The target is UPF0102 protein DCW38_05820, from the bacterial candidate phyla.

Target sequence: MSTKTIGDKGENDASLFLKKRGFFVLERNFRAGRGGEIDIVCRKEETIVFVEVKLRKSFTKGNPRESVTSFKIKRMIFAAKCYLNIHREFSDMNYRFDFIGISYDKDTPKIDYIENIIESSEF

Starting minibinder: MSRRERLKRIFDELFFAFLDFLMGREHGGPYHFHFDSDEEIERYMDLMMRAERAYKRGDDEAFERYLRELLAN

A model of the two together, with the target as the first chain:
Amino acid sequence: MSTKTIGDKGENDASLFLKKRGFFVLERNFRAGRGGEIDIVCRKEETIVFVEVKLRKSFTKGNPRESVTSFKIKRMIFAAKCYLNIHREFSDMNYRFDFIGISYDKDTPKIDYIENIIESSEF
Amino acid sequence: MSRRERLKRIFDELFFAFLDFLMGREHGGPYHFHFDSDEEIERYMDLMMRAERAYKRGDDEAFERYLRELLAN
């Protein structure tokens, strides 16, 4: 199984995980040109949620702020702002950044879901 | 309108123009961006974030200083 196929499976499983929890997936793999990218954009009630998905070699709970570089955080924030600038219908909604870490025990996904990985004072 | 409000409007206009630039979108406003490297874009992003944080904490002197830097290129 190629690295691309494994990554696609991870994003698919992350999307299913979110759907089962009542999120509505709005877009996957949003690219803001030079501004960065967002793996999954979804909505629950009146909140837009920007999700980073990371495929891990083994299941390990950790602090996602230590796993996500300051460069990546900046790019996520600006990509999210680009998304909201394009989708003006959402521009007044609250939004947040979540993280999904995925590893596999054989073909069974193990998911580490962490809400609010970026403090609102940072964006 | 106060000086703080006027400066915030200028910052917001600049911010949205910069978002359009990042997306590769055409814009007709007065702001033009040219960066020789991704590191320059990163530094400009940092400055934008510093300006916004200064505004939120009420540090108008820092906000105006950062905004002046952003407008100078």

Every structure and outcome described here is a computational prediction, not a measurement.

## Trial 1: L19I+E42K

L19I in the binder's helix 1, together with E42K in helix 2, is predicted to be strongly deleterious. In the starting design, L19 lies against target F78, K81 and C82, and E42 against target F71. The variant cannot be placed reliably, so its contacts are unknown. Either the β-branched isoleucine or the charge reversal could be responsible, and the starting design remains the current lead.

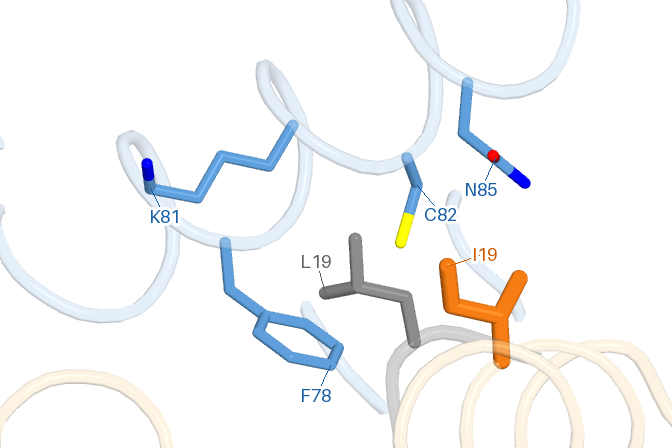
L19I beside target F78, K81, C82 and N85, with the old side chain in gray, the new one in orange and target residues in blue. Each close-up shows one of several predicted models, with close polar atoms joined by dashes; a bond that most other predictions lack is treated as absent in the text.

## Trial 2: M45Y

M45Y, in helix 2, is also predicted to be strongly deleterious. The methionine rests on target R75 and F78, whereas the tyrosine variant yields no dependable binding mode. A flexible, unbranched chain probably fits this space in a way that a rigid ring cannot.

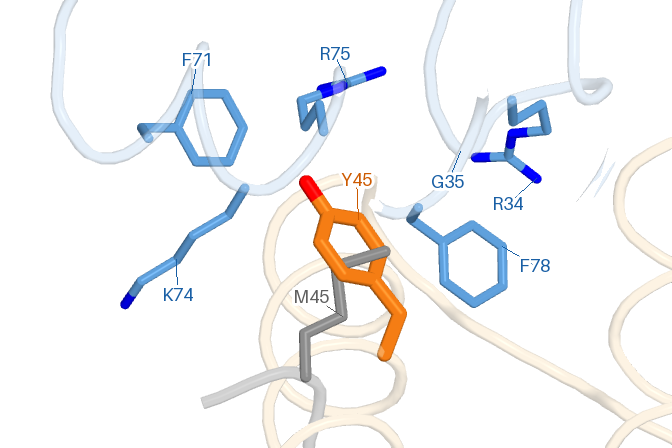
M45Y with target R34, G35, F71, K74, R75 and F78.

## Trial 3: D38N

The helix 2 mutation D38N is predicted to be neutral. D38 forms a salt bridge with target R34, while the uncharged asparagine only grazes target R34 and R75. Binder M23 also loses target I86, and binder I41 loses target R34. The salt bridge appears dispensable, as solvent-exposed ion pairs often are, but with nothing gained the current lead keeps D38.

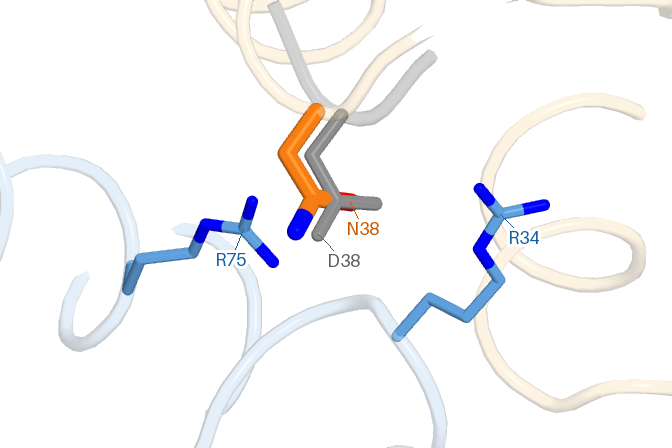
D38N next to target R34 and R75.

## Trial 4: F18Y

Adding a hydroxyl in helix 1 through F18Y is predicted to be strongly deleterious. Both rings touch target F78, but the surroundings shift: binder L19 loses target F78 and K81, while binder F15 and F16 pick up target N85. The hydroxyl may be hard to accommodate, pushing helix 1 into a poorer position.

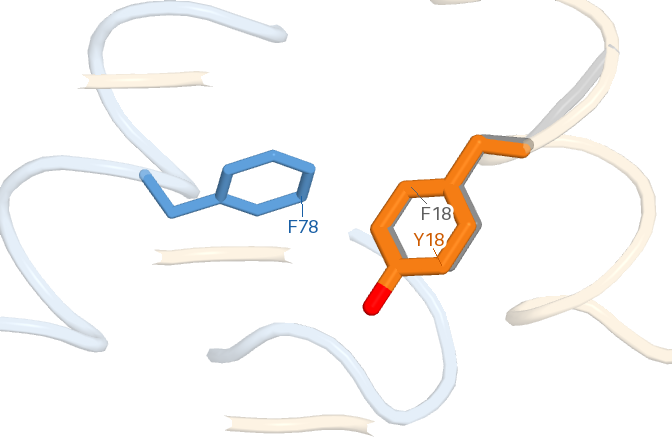
F18Y and target F78, with the old binder superimposed on the new pose.

## Trial 5: I41E

I41E, in helix 2, is predicted to be deleterious. Isoleucine lies against target R34, and glutamate forms a salt bridge with that arginine instead. Meanwhile, binder L19 again comes away from target F78 and K81. The new ion pair apparently fails to make up for the lost nonpolar packing.

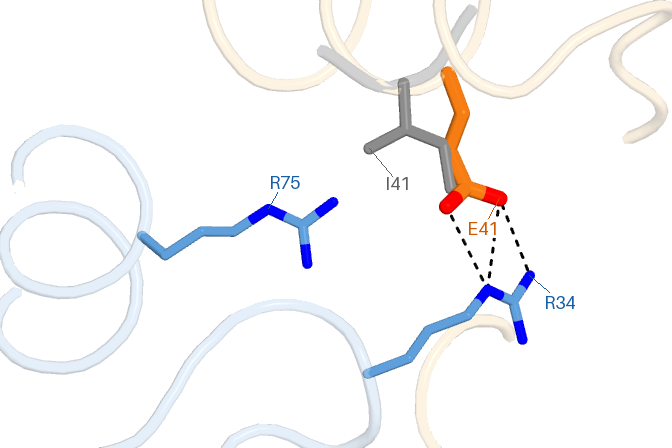
I41E alongside target R34 and R75.

## Trial 6: E42Q+D46Y

The helix 2 pair E42Q+D46Y is predicted to be strongly deleterious. In the current lead, E42 touches target F71, and D46 forms a salt bridge with target K74. No trustworthy complex emerges for the variant. Removing acidic groups beside a basic part of the target is a plausible cause, though the bulk of tyrosine could also matter.

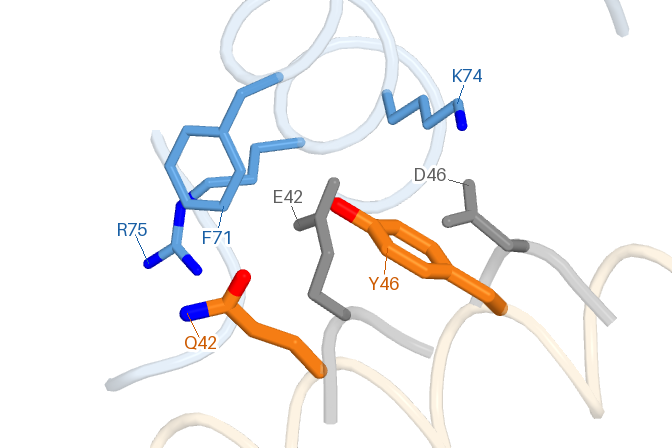
E42Q+D46Y with target F71, K74 and R75.

## Trial 7: F16P+M23V

Together, F16P+M23V in helix 1 are predicted to be beneficial. Position 16 only brushes target N85, before and after. M23 reaches target F30, A32, C82 and I86, and the shorter valine retains just A32 and C82. These contacts do not explain the gain, particularly since proline usually strains a helix, and neither mutation can be credited alone. Both are carried into the current lead.

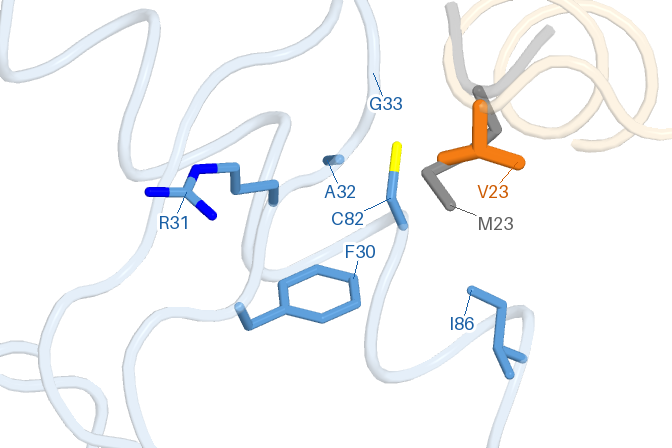
M23V among target F30, A32, C82, I86 and their neighbors.

## Trial 8: L19V

Shortening a helix 1 side chain with L19V is predicted to be deleterious. In the current lead, L19 spans target F78, K81, C82 and N85, but valine touches only C82 and I86. The hydrogen bond from binder D20 to target N85 disappears, as does the backbone hydrogen bond between binder L22 and target R34. Leucine's reach seems to help seat the surrounding helix.

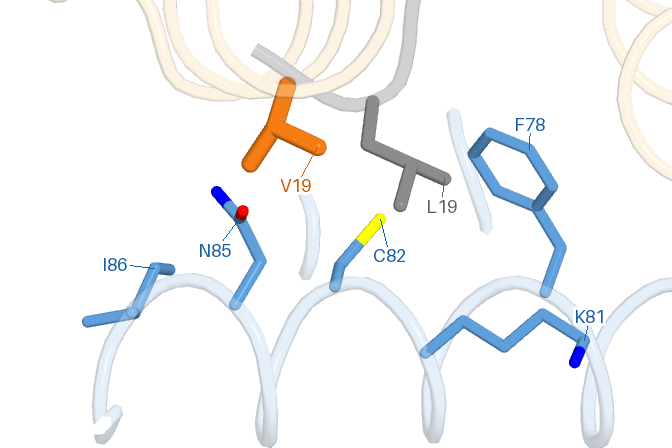
L19V with target F78, K81, C82, N85 and I86.

## Trial 9: L19Y

A larger residue at the same position, L19Y, is predicted to be strongly deleterious. Tyrosine keeps target C82 but trades F78, K81 and N85 for A32 and I86. Binder D20 loses its hydrogen bond to target N85, and binder D46 its salt bridge to target K74. With both smaller and larger replacements faring worse, the site probably selects for leucine's shape.

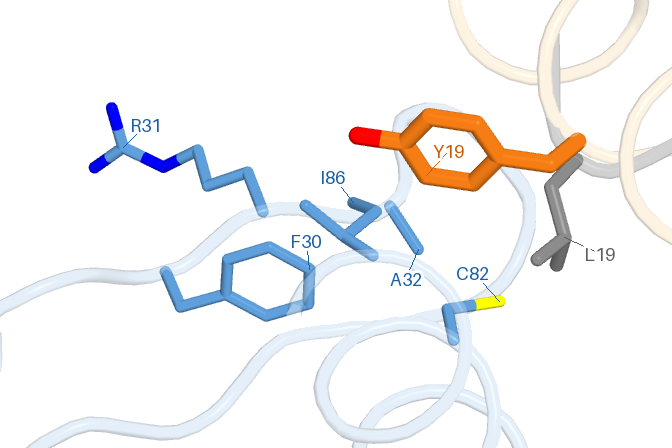
L19Y near target F30, A32, C82 and I86, with the old binder superimposed on the new pose.

## Trial 10: F18I

F18I, in helix 1, is predicted to be strongly deleterious. It removes the ring that meets target F78, and the variant has no reliable placement on the target. Taken with F18Y, this suggests that position 18 needs a side chain that is both aromatic and fully nonpolar.

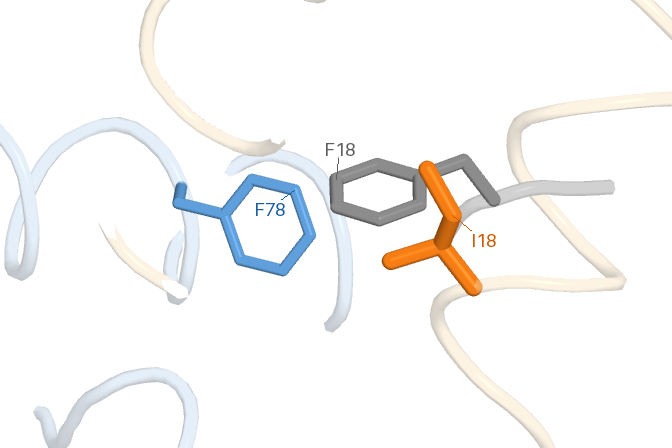
F18I opposite target F78.

## Trial 11: M49L

In helix 2, M49L is predicted to be beneficial. Leucine touches target K74 and F78 just as methionine does, and the neighboring binder residue M48 now reaches F78 too. With fewer rotatable bonds, leucine may fill the space at a lower entropic cost while letting the helix close around that ring. M49L joins F16P+M23V in the current lead.

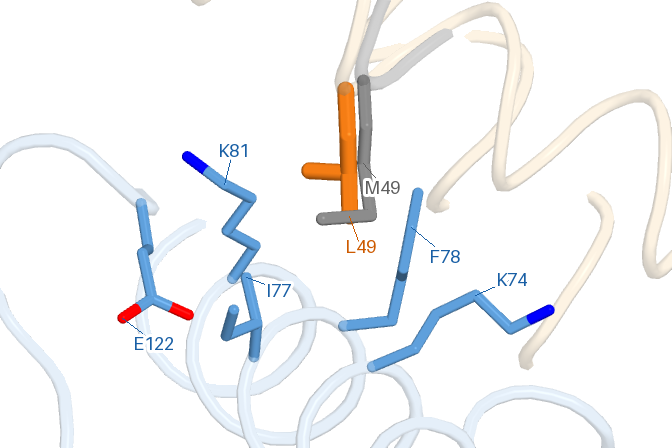
M49L with target K74, I77, F78, K81 and E122.

## Trial 12: M45L

The same substitution one helical turn earlier, M45L, is predicted to be strongly deleterious. M45 in the current lead contacts target G35, R75 and F78, and leucine keeps R75 and F78 but misses G35. As with M45Y, the likely issue is shape: slender methionine can reach between the target's helix and strand where a branched or aromatic side chain may not fit.

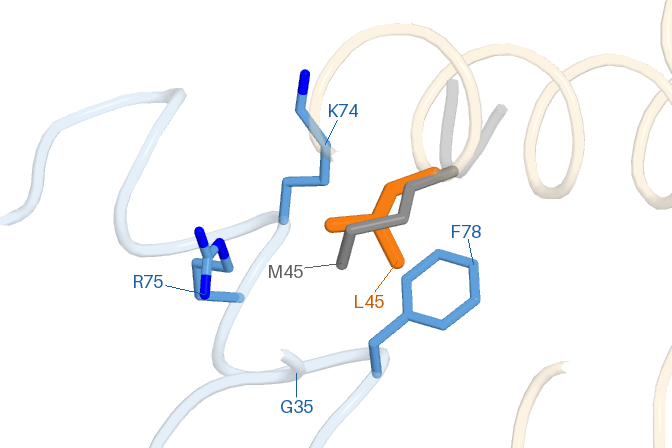
M45L beside target G35, K74, R75 and F78.

## Trial 13: E42M

E42M, in helix 2, is predicted to be deleterious. In the current lead, E42 both touches target F71 and forms salt bridges with target K74 and R75. Methionine lies against the same residues but cannot pair with their charges. This points to a role for the carboxylate, consistent with the earlier pairs containing E42K and E42Q.

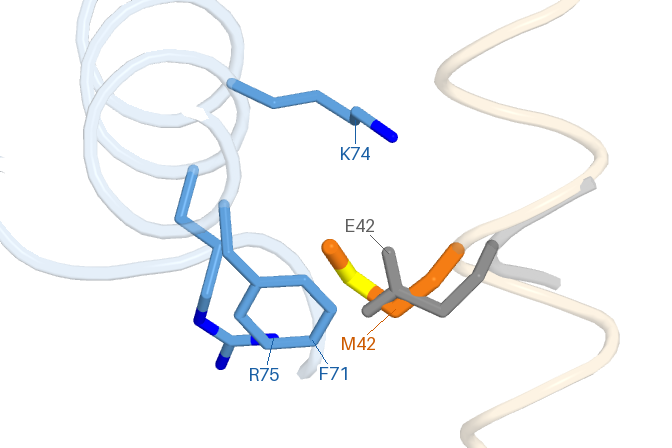
E42M facing target F71, K74 and R75.

## Trial 14: L19Y

Tried again with M49L present, L19Y is still predicted to be strongly deleterious. Tyrosine once more leaves target F78, K81 and N85 to sit against A32, C82 and I86. Binder D20 loses its hydrogen bond to target N85, and binder L22 loses target G35 and C82. The change in helix 2 apparently does nothing to make room for this ring.

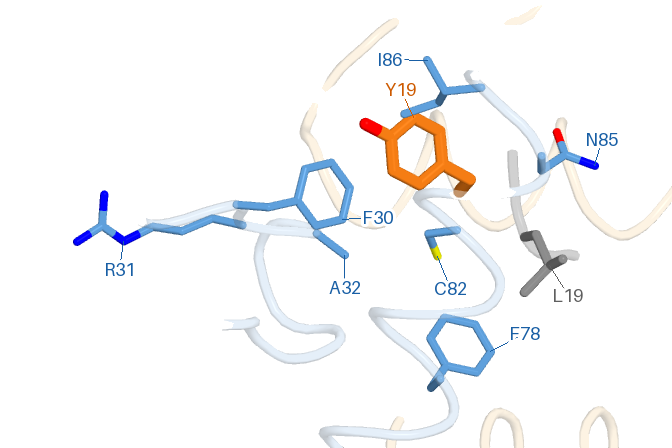
L19Y amid target A32, F78, C82, N85, I86 and nearby residues.

## Trial 15: F15L

The helix 1 mutation F15L is predicted to be beneficial. F15 rests against target F78 and K81, whereas leucine makes no persistent contact with the target, so the contacts do not account for the gain. One possibility is that the smaller side chain relieves crowding near target F78. F15L becomes part of the current lead.

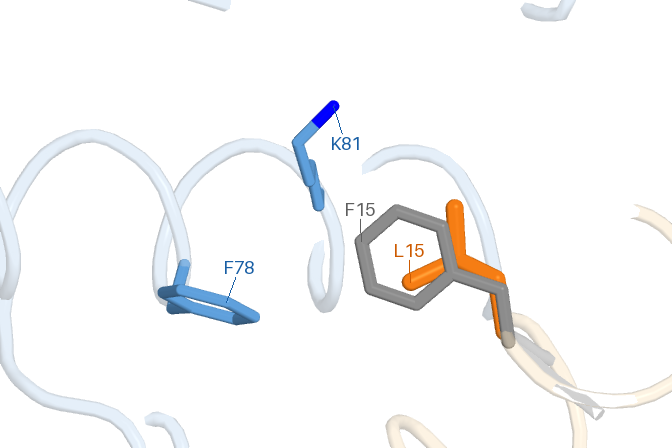
F15L near target F78 and K81.

## Trial 16: V23E+D38G

Combining V23E in helix 1 with D38G in helix 2 is predicted to be strongly deleterious. V23 sits against target A32 and C82, while D38 has no lasting target contact in the current lead. The variant gives no credible complex. A charge on that nonpolar patch could be costly, and glycine could loosen helix 2, but the trial does not separate these effects.

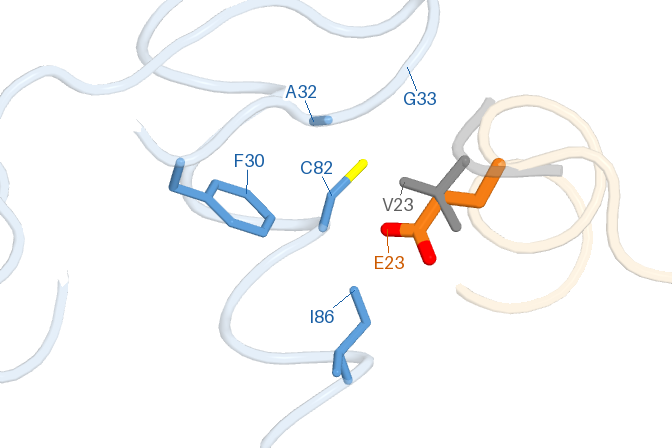
V23E with target F30, A32, G33, C82 and I86, the variant superimposed on the earlier design's pose.

## Trial 17: L19V+V23M

L19V+V23M, both in helix 1, is predicted to be strongly deleterious. V19 holds target C82 and N85 but gives up F78 and K81, while the restored M23 adds target I86 to A32 and C82. Binder L22 loses target C82, and binder D46 loses its salt bridge with target K74. L19V was unfavorable alone, but in a different background, so the larger drop cannot be assigned to V23M. Neither mutation is kept.

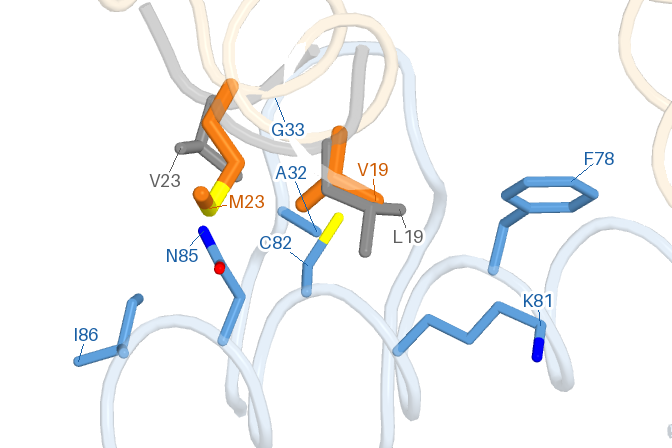
L19V+V23M with target A32, F78, K81, C82, N85 and I86.

## The final design

The best design overall is the one from trial 15. It carries F15L+F16P+M23V+M49L, a combination predicted to be strongly beneficial relative to the start, and its interface is modelled with confidence.

Final sequence: MSRRERLKRIFDELLPAFLDFLVGREHGGPYHFHFDSDEEIERYMDLMLRAERAYKRGDDEAFERYLRELLAN

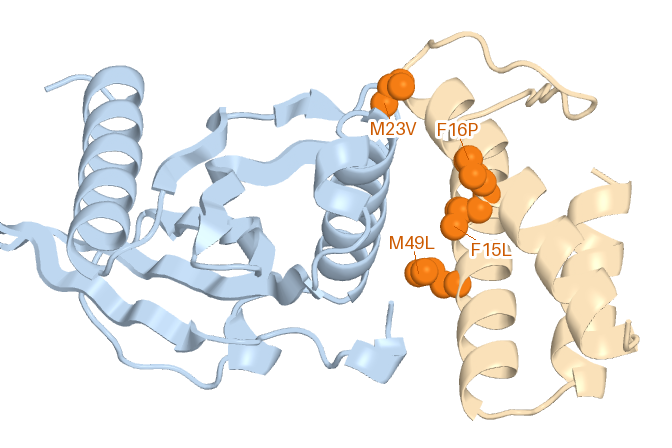
The whole final complex, with the target in pale blue, the binder in pale orange and side chains that differ from the start as orange spheres.

## What this target wants from a binder

The predictions favor a closely fitted nonpolar surface around target F78, supplied by binder F18, L19 and L22 in helix 1 and M45, M48 and L49 in helix 2. Shape appears to matter as much as hydrophobicity. Among the residues tried, the preferences are phenylalanine at 18, leucine at 19, methionine at 45 and leucine at 49. Leucine is also preferred to phenylalanine at 15, despite touching the target less. Valine at 23, against target A32 and C82, is favored together with proline at 16, although their separate contributions are unknown.

Around this core, the models favor an acidic residue at binder position 42, facing target K74 and R75, and probably at 46, which was changed only as part of a pair. Binder D20 hydrogen-bonds to target N85, and the backbone of binder L22 to that of target R34. Binder E52 pairs with target K81, and binder R53 and K56 bond to the backbone at the target's C-terminal end, though none of these positions was mutated. Near target R34, nonpolar packing from binder I41 is preferred to a salt bridge, and the charge at binder position 38 seems optional.

The predictions argue against tyrosine at binder positions 18, 19 or 45, β-branched residues at 18 or 19, leucine at 45, and removing the negative charge at 42. They also disfavor changes that draw binder L19 away from target F78 and K81, even when new contacts appear elsewhere.